# Reading mutations in a nanobody against IbaG

The target is the acid stress protein IbaG from Enterobacterales.

Target sequence: MENHEIQTVLMNALSLQEAHVSGDGSHFQVIAVGEVFDGMSRVKKQQAVYGPLAEYIADNRIHALSIKAYTPQEWARDRKLNGF

Starting nanobody, numbered sequentially like the target: QVQLVESGGGLVQAGGSLRLSCTASGYDDSFSIMAWYRQAPGKERELVAAISIRGRTHYADSVKGRFTISRDNTKNTVSLQMDSLKPEDTAVYYCNAIDIDLDSGDISYFWGQGTQVTVSS

Computed backbone of the complex, before any changes:
């Protein structure tokens, strides 16, 4: 599965402001930035990101998935720590 | 040791209904995703439905509008309500539970042994 496919699914499903996906075709890292995460704990944010990807995870097209999720306000503070 | 046990399979007439249930033991948390697969004789195993810990669902096109997946996170139970059954739905149905480690991103898969569903004309 390609990085841009994951990005597109997440942007559409969660109405994200930004999504940054890196990976090697089976092991992926996601940074998701969206208003949808407002008021969520770290765990709830990650669960919200896994949901739209459930069929790909179940079909074994994603073998590992690391997630960082931010509100736009949190991202404004933290983007440089993530190399942006 | 994680164990998944399916129940609710059987023989039913076309147009009938069945409810499959699967309970996981040996796991202290709720699974990230729970799913149902099926495999008919001579065919590959296919995803039927999946449900995330937050209740987001996915269905195969062949079962949309007829099947409903649900889960009880406190009991680690997933169910599949199967209505308007067709002979084409005849298969062994497998429960699948998926854990995603939030720190490492590692994904672990656990499978039940399956339950037979037979739909006669």
């Amino acid at each position: 599965m390609e990085n841009h496919e994951i990005q597109t699914v997440l942007m559409n499903a969660l109405s994200l402001q930004e999504a940054h996906v890196s990976g090697d075709g089976s092991h992926f890292q996601v940074i998701a930035v969206g208003e949808v995460f407002d008021g969520m704990s770290r765990v709830k944010k990650q669960q919200a990101v896994y949901g739209p990807l459930a069929e790909y995870i179940a079909d074994n097209r994603i073998h590992a998935l690391s997630i960082k999720a931010y509100t736009p306000q949190e991202w404004a503070r933290d983007r440089k720590l993530n190399g942006f | 040791q994680v164990q998944l046990v399916e129940s609710g399979g059987g023989l039913v007439q076309a147009g009938g209904s069945l409810r499959l249930s699967c309970t996981a033991s040996g796991y202290d948390d709720s699974f990230s995703i729970m799913a149902w697969y099926r495999q008919a004789p001579g065919k590959e195993r296919e995803l039927v439905a999946a449900i995330s810990i937050r209740g987001r669902t996915h269905y195969a096109d062949s079962v949309k509008g007829r099947f409903t997946i649900s889960r009880d996170n406190t009991k680690n139970t997933v169910s599949l309500q199967m209505d308007s059954l067709k002979p084409e739905d005849t298969a062994v149905y497998y429960c699948n539970a998926i854990d995603i480690d939030l720190d490492s991103g590692d994904i672990s898969y656990f499978w039940g042994q399956g339950t037979q569903v037979t739909v006669s004309s």

All structures and effects described here are model predictions, untested by experiment.

## Mutant 1

Problem: How does the starting nanobody respond to I53L+I107V, in CDR2 and CDR3 respectively?

Solution: Predicted affinity decreases sharply. Leu53 keeps the contact with target Gln47. Ile107 lies against target Ile57, Ile62, His63 and Ala64, whereas the shorter valine loses Ile62 and Ala64, though it gains a backbone hydrogen bond with His63. Reduced packing may contribute, but the two mutations cannot be judged separately.

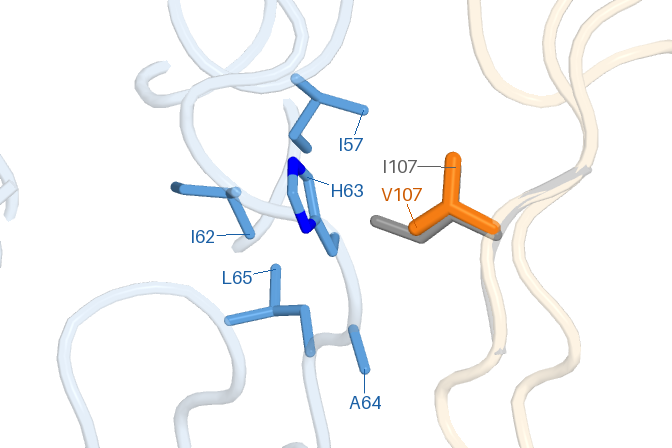
I107V near target Ile57, Ile62, His63 and Ala64, with the old side chain gray, the new one orange and target residues blue. Dashes in these pictures mark polar contacts in a single prediction; the text counts only contacts that most of the models share.

## Mutant 2

Problem: The starting design remains the running best. What does I33L+G105F, in CDR1 and CDR3, do to it?

Solution: The pair is expected to hurt badly. Leu33 adds target Tyr50 to the existing contacts with Ala54 and Ile57. Phe105 keeps glycine's backbone hydrogen bond with target Leu65 and packs against Leu65 and Ser66. Binder Tyr109 also gains packing. These added contacts do not explain the loss.

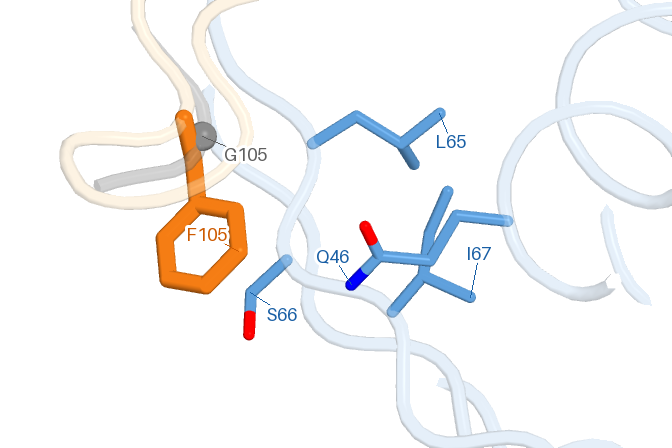
G105F beside target Leu65 and Ser66.

## Mutant 3

Problem: What happens when I100K places a lysine in CDR3?

Solution: Predicted binding is far weaker. Ile100 rests on target Tyr50, but the mutant cannot be placed reliably on the target. A plausible reason is the cost of bringing a charge into largely nonpolar surroundings.

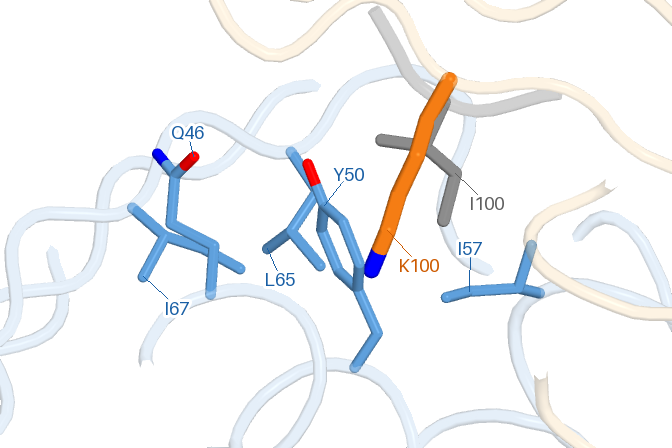
I100K overlaid on the earlier design's pose, near target Tyr50, Ile57 and Leu65.

## Mutant 4

Problem: How does the CDR1 mutation I33L fare alone?

Solution: It is expected to reduce affinity. Leucine keeps target Ala54 and Ile57 and adds Tyr50, so lost contacts are not the explanation. Isoleucine, which branches nearer the backbone, may simply fit better. The larger drop in mutant 2 suggests that G105F adds a penalty there.

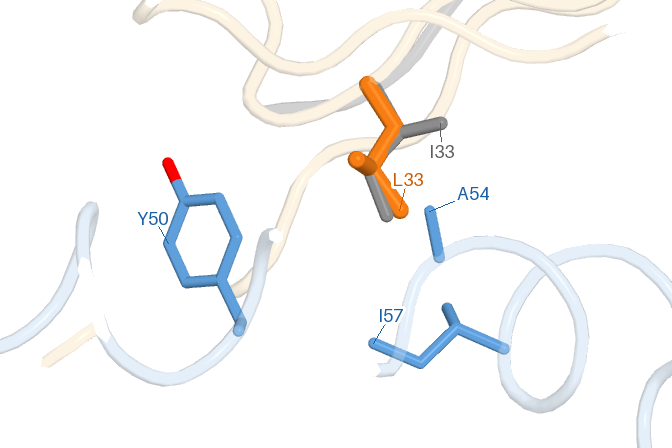
I33L among target Tyr50, Ala54 and Ile57.

## Mutant 5

Problem: Both mutations in I98L+I100M keep CDR3 hydrophobic. What is their effect?

Solution: Predicted affinity decreases. Leu98 covers target Ile57 and Ala58 as isoleucine does, and Met100 reaches beyond Tyr50 to target Leu65. However, binder Ile107 loses target Ile62. The new shapes may disturb the loop's packing, though neither mutation can be singled out.

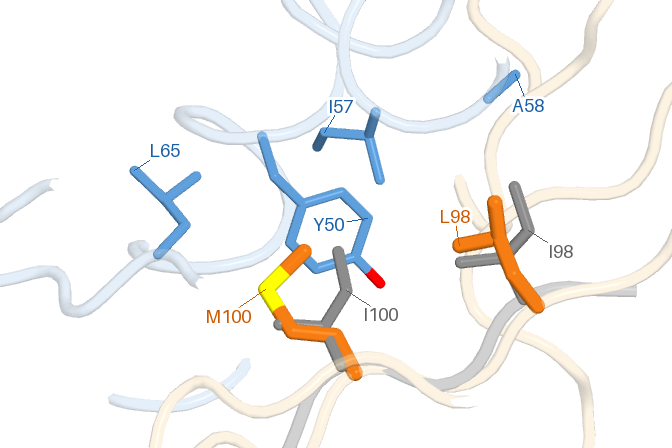
I98L+I100M with target Tyr50, Ile57, Ala58 and Leu65.

## Mutant 6

Problem: I53V shortens a CDR2 side chain by one carbon. How does binding respond?

Solution: Predicted binding is essentially unchanged. Valine retains target Gln47 and also meets Tyr50. Like isoleucine, it branches at the beta carbon, which may preserve the fit. The running best keeps Ile53.

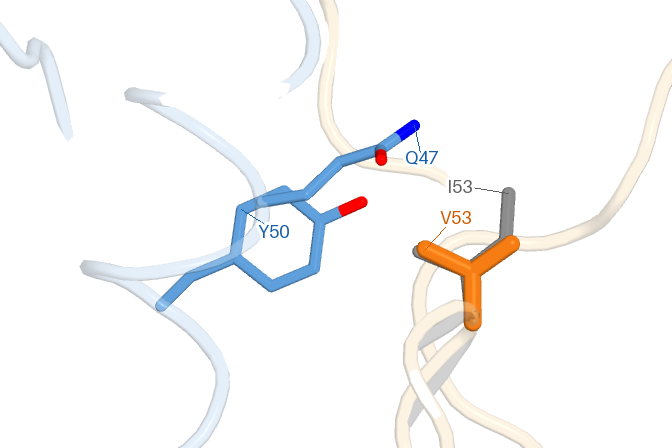
I53V next to target Gln47 and Tyr50.

## Mutant 7

Problem: What follows from putting proline into CDR3 with L102P?

Solution: Predicted affinity stays about level. Leu102 packs against target Val43 and Gln46, and its backbone hydrogen-bonds to Gln46. Proline gives up the packing but keeps that bond and adds one to target Arg42, while binder Ser32 gains a hydrogen bond to target Tyr50. Gains and losses may cancel, and the mutation is not retained.

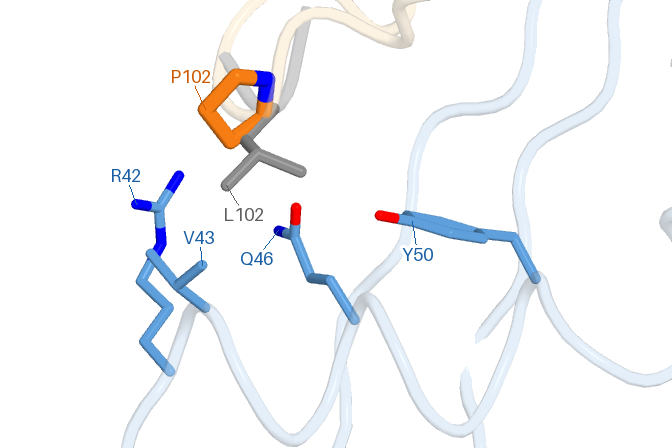
L102P near target Arg42, Val43, Gln46 and Tyr50.

## Mutant 8

Problem: What is the effect of I33V+Y109F, in CDR1 and CDR3?

Solution: Together they are expected to hurt. Val33 holds target Ala54 but loses Ile57. Tyr109 hydrogen-bonds to target Asn60 and the backbones of Ile57 and Ile62; phenylalanine, lacking the hydroxyl, only packs against Ile57, Ala58 and Asn60. Either loss could account for the outcome.

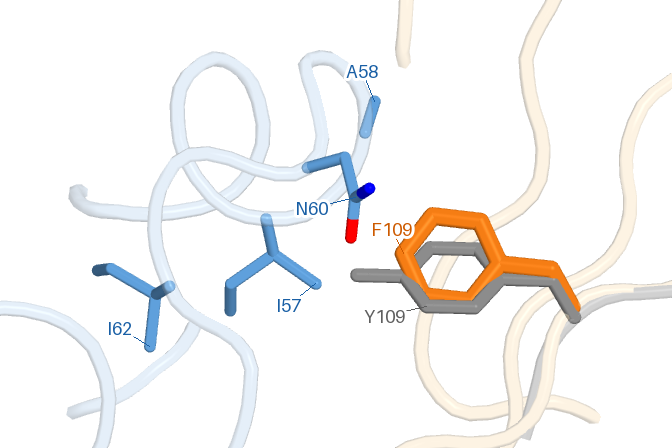
Y109F with target Ile57, Ala58, Asn60 and Ile62.

## Mutant 9

Problem: How does I53A, which leaves a methyl group at this CDR2 position, compare with the running best?

Solution: Predicted affinity decreases steeply. Alanine still touches target Gln47, so the contact partner alone explains little. Since valine is tolerated, the position probably needs some bulk, perhaps beta-branched bulk. That would also fit the leucine in mutant 1, although it has a companion mutation.

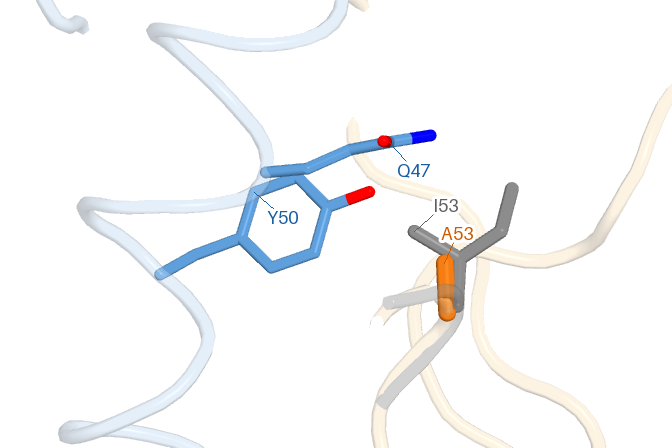
I53A beside target Gln47 and Tyr50.

## Mutant 10

Problem: What does an aromatic ring do in CDR3, as in I100F?

Solution: It is expected to reduce affinity greatly. Where isoleucine meets only target Tyr50, phenylalanine also reaches Leu65 and Ile67. The wider contact does not account for the drop; the rigid ring may be too bulky for the space.

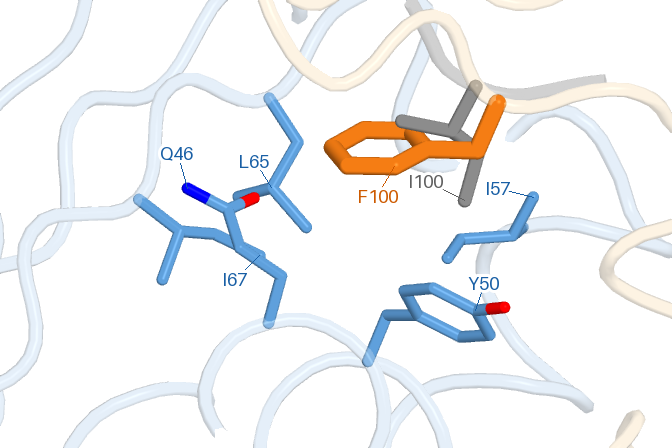
I100F among target Tyr50, Leu65 and Ile67.

## Mutant 11

Problem: How does H58Y+I100L, in CDR2 and CDR3, change the prediction?

Solution: The pair is expected to enhance affinity, and it becomes the running best. Tyr58 packs on target Glu55 without histidine's hydrogen bond. Leu100 keeps target Tyr50 and adds Leu65. Methionine and phenylalanine also reach Leu65, so any benefit from leucine probably lies in its shape. The credit cannot be divided between the two mutations.

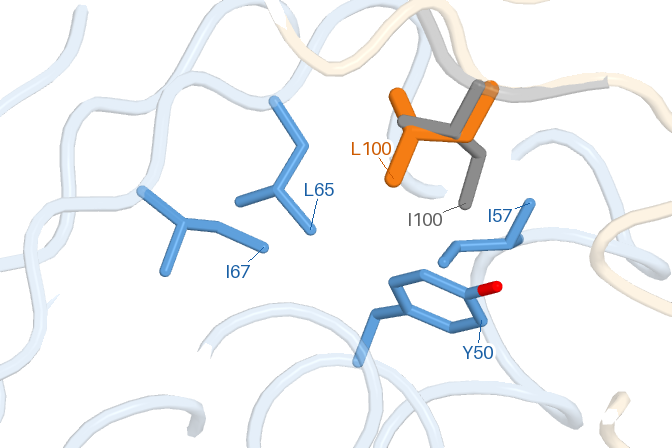
I100L with target Tyr50, Ile57, Leu65 and Ile67.

## Mutant 12

Problem: The running best now carries H58Y+I100L. What does adding I33R+R56N, in CDR1 and CDR2, do?

Solution: Predicted binding becomes much weaker, and no dependable binding arrangement emerges. In the running best, Ile33 sits against target Tyr50, Ala54 and Ile57, and Arg56 against Gly51 and Pro52. A long, charged arginine seems ill suited to the first patch, but Asn56 may contribute too.

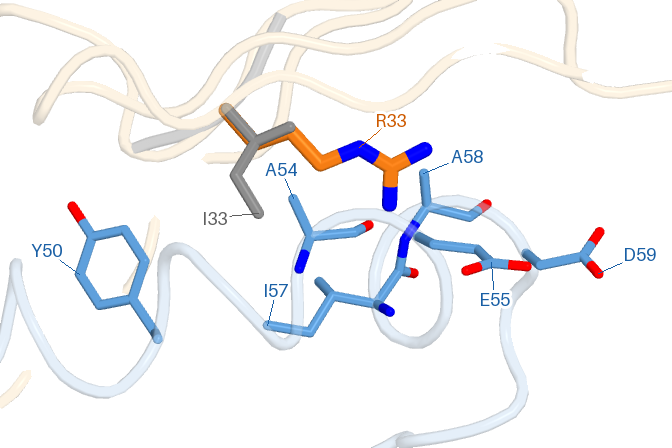
I33R overlaid on the earlier design's pose, near target Tyr50, Ala54 and Ile57.

## Mutant 13

Problem: R54K exchanges one positive CDR2 residue for another. What results?

Solution: The exchange is expected to hurt. Both residues pack on target Gln47, and lysine avoids arginine's close approach to the like-charged target Lys44. Binder Leu102 and Tyr109 even gain hydrogen bonds. The contacts leave this decline unexplained.

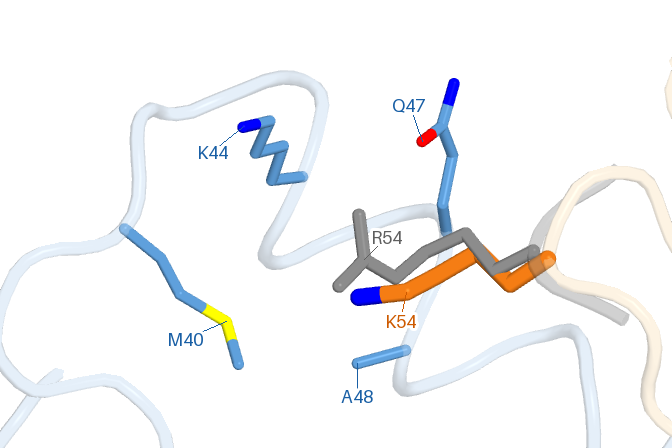
R54K near target Lys44, Gln47 and Ala48.

## Mutant 14

Problem: What if the same position becomes small and neutral, with R54S?

Solution: Little change in affinity is expected. Serine only grazes target Gln47 and Gly51, but removes the charge near Lys44, and binder Arg56 gains a hydrogen bond to the backbone of target Ala13. A positive charge at position 54 appears dispensable. Arg54 stays in the running best.

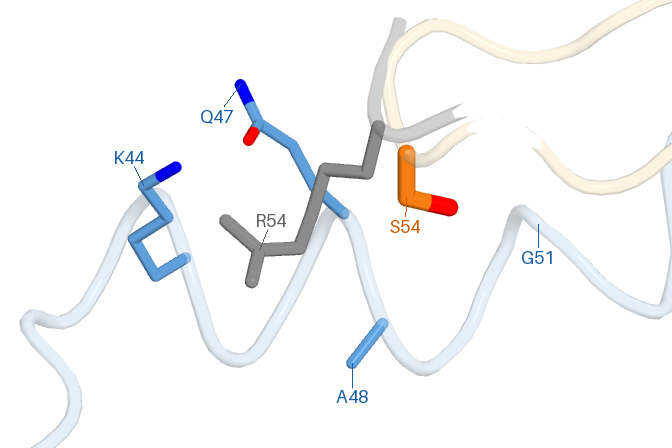
R54S near target Lys44, Gln47 and Gly51.

## Mutant 15

Problem: How does R56F, replacing a CDR2 charge with a ring, affect binding?

Solution: Predicted affinity increases, so Phe56 joins the running best. Like arginine, it lies on target Gly51 and Pro52, and binder Arg54 now also packs on target Ala48. Glycine leaves the backbone exposed and proline offers a nonpolar ring, a surface that probably suits a flat aromatic face.

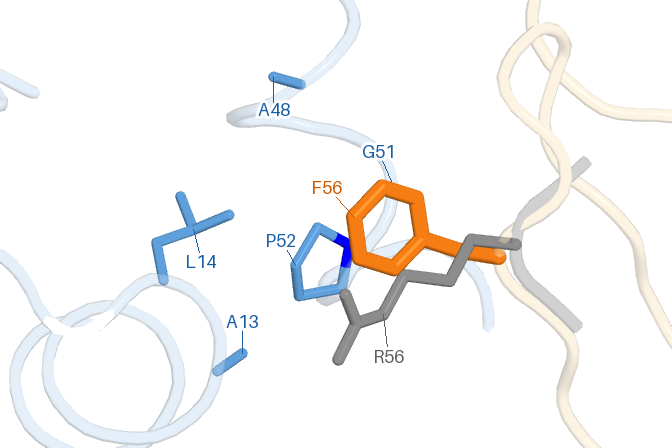
R56F with target Ala48, Gly51 and Pro52.

## Mutant 16

Problem: With R56F+H58Y+I100L in place, what does the CDR3 mutation I107P do?

Solution: Predicted binding is weaker. Isoleucine spans target Ile57, Ile62, His63 and Ala64, while proline keeps only His63. As with valine in mutant 1, a smaller side chain seems to leave this patch underfilled. Proline may also constrain the loop.

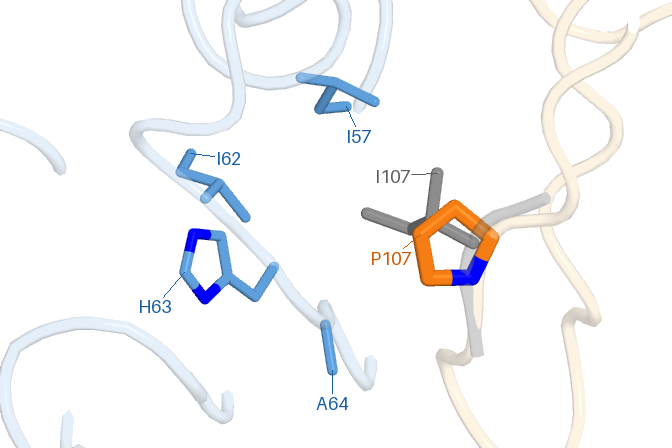
I107P against target Ile57, Ile62, His63 and Ala64.

## Mutant 17

Problem: S52N+G105L enlarges small residues in CDR2 and CDR3. What is the outcome?

Solution: The combination is expected to hurt severely, and the model finds no convincing placement for it. In the running best, Ser52 just brushes target Gly51, and Gly105 forms a backbone hydrogen bond with target Leu65. Together with mutant 2, this hints that position 105 favors glycine's small size or flexibility, though neither mutant changes it alone.

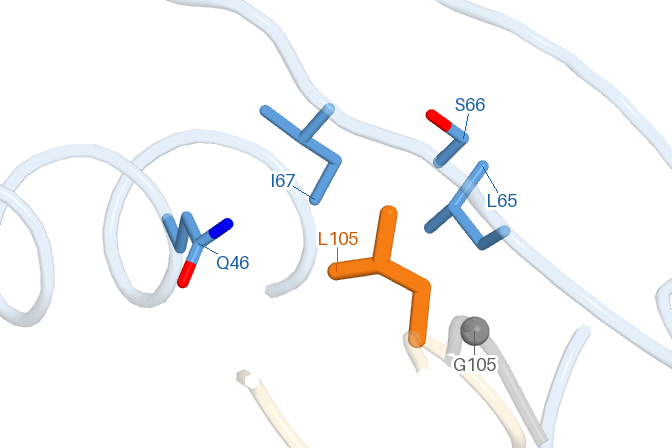
G105L overlaid on the earlier design's pose, near target Leu65 and Ser66.

## Mutant 18

Problem: F56L makes this CDR2 residue aliphatic. How does it compare?

Solution: Predicted affinity decreases. Leucine still contacts target Gly51 and Pro52, and the backbone of binder Leu102 gains a hydrogen bond to target Gln46. Because arginine, leucine and phenylalanine share the same partners, phenylalanine's advantage probably comes from its flat ring rather than hydrophobicity alone.

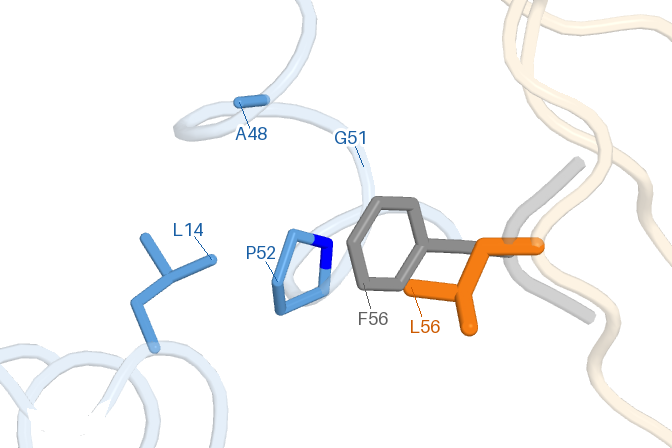
F56L over target Gly51 and Pro52.

## Mutant 19

Problem: What does Y58K, a positive charge in CDR2, do to the running best?

Solution: It is expected to reduce affinity. Lysine keeps tyrosine's packing on target Glu55 and adds a salt bridge. In the binder framework, Tyr37 gains contacts with target Ala58 and Asp59, while Leu47 loses Ala58. The salt bridge may not repay the cost of shedding water and losing the ring, so Tyr58 stays.

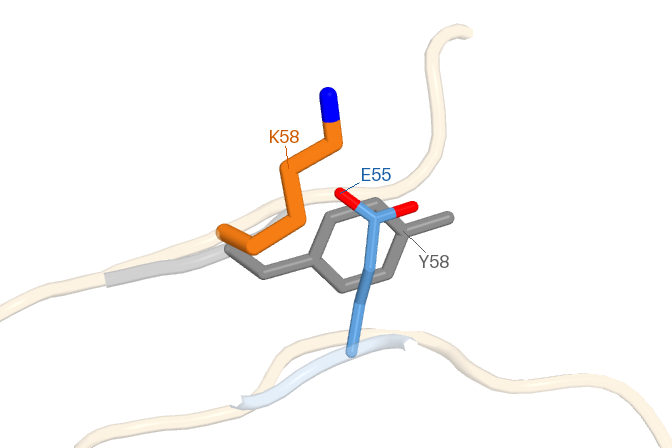
Y58K beside target Glu55.

## The resulting design

The best design overall is mutant 15, carrying R56F+H58Y+I100L. Its predicted binding is far stronger than the starting nanobody's, and its interface is modelled with confidence.

Final sequence: QVQLVESGGGLVQAGGSLRLSCTASGYDDSFSIMAWYRQAPGKERELVAAISIRGFTYYADSVKGRFTISRDNTKNTVSLQMDSLKPEDTAVYYCNAIDLDLDSGDISYFWGQGTQVTVSS

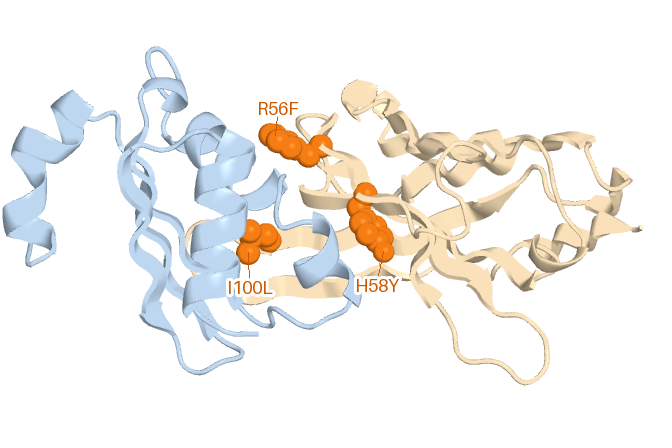
The final complex, with the target pale blue, the binder pale orange and side chains that differ from the start as orange spheres.

## What IbaG wants from a binder

The predictions favor well-fitted nonpolar side chains along the target helices. Around target Tyr50, Ala54, Ile57 and Leu65, that means binder Ile33 and a medium aliphatic residue at position 100, with leucine in the best design. Binder position 53 favors isoleucine or valine against target Gln47.

In CDR2, the predictions favor Phe56 over target Gly51 and Pro52, and tyrosine over lysine at position 58, against target Glu55. In CDR3, they favor full-sized Ile107 across target Ile57 and Ile62 to Ala64. Binder Gly105 and Tyr109 supply hydrogen bonds and appear worth keeping, although each changes only alongside another mutation. Binder Tyr37, Leu47 and Ile98 gather around target Ala58, while positions 54 and 102 tolerate serine and proline respectively.

The predictions argue against lysine or phenylalanine at binder position 100, alanine at 53, leucine at 33 or 56, lysine at 54 or 58, and proline at 107. Less certainly, they disfavor a charge at 33 and bulk at 105. On this surface, side-chain shape appears to matter more than an extra contact or salt bridge.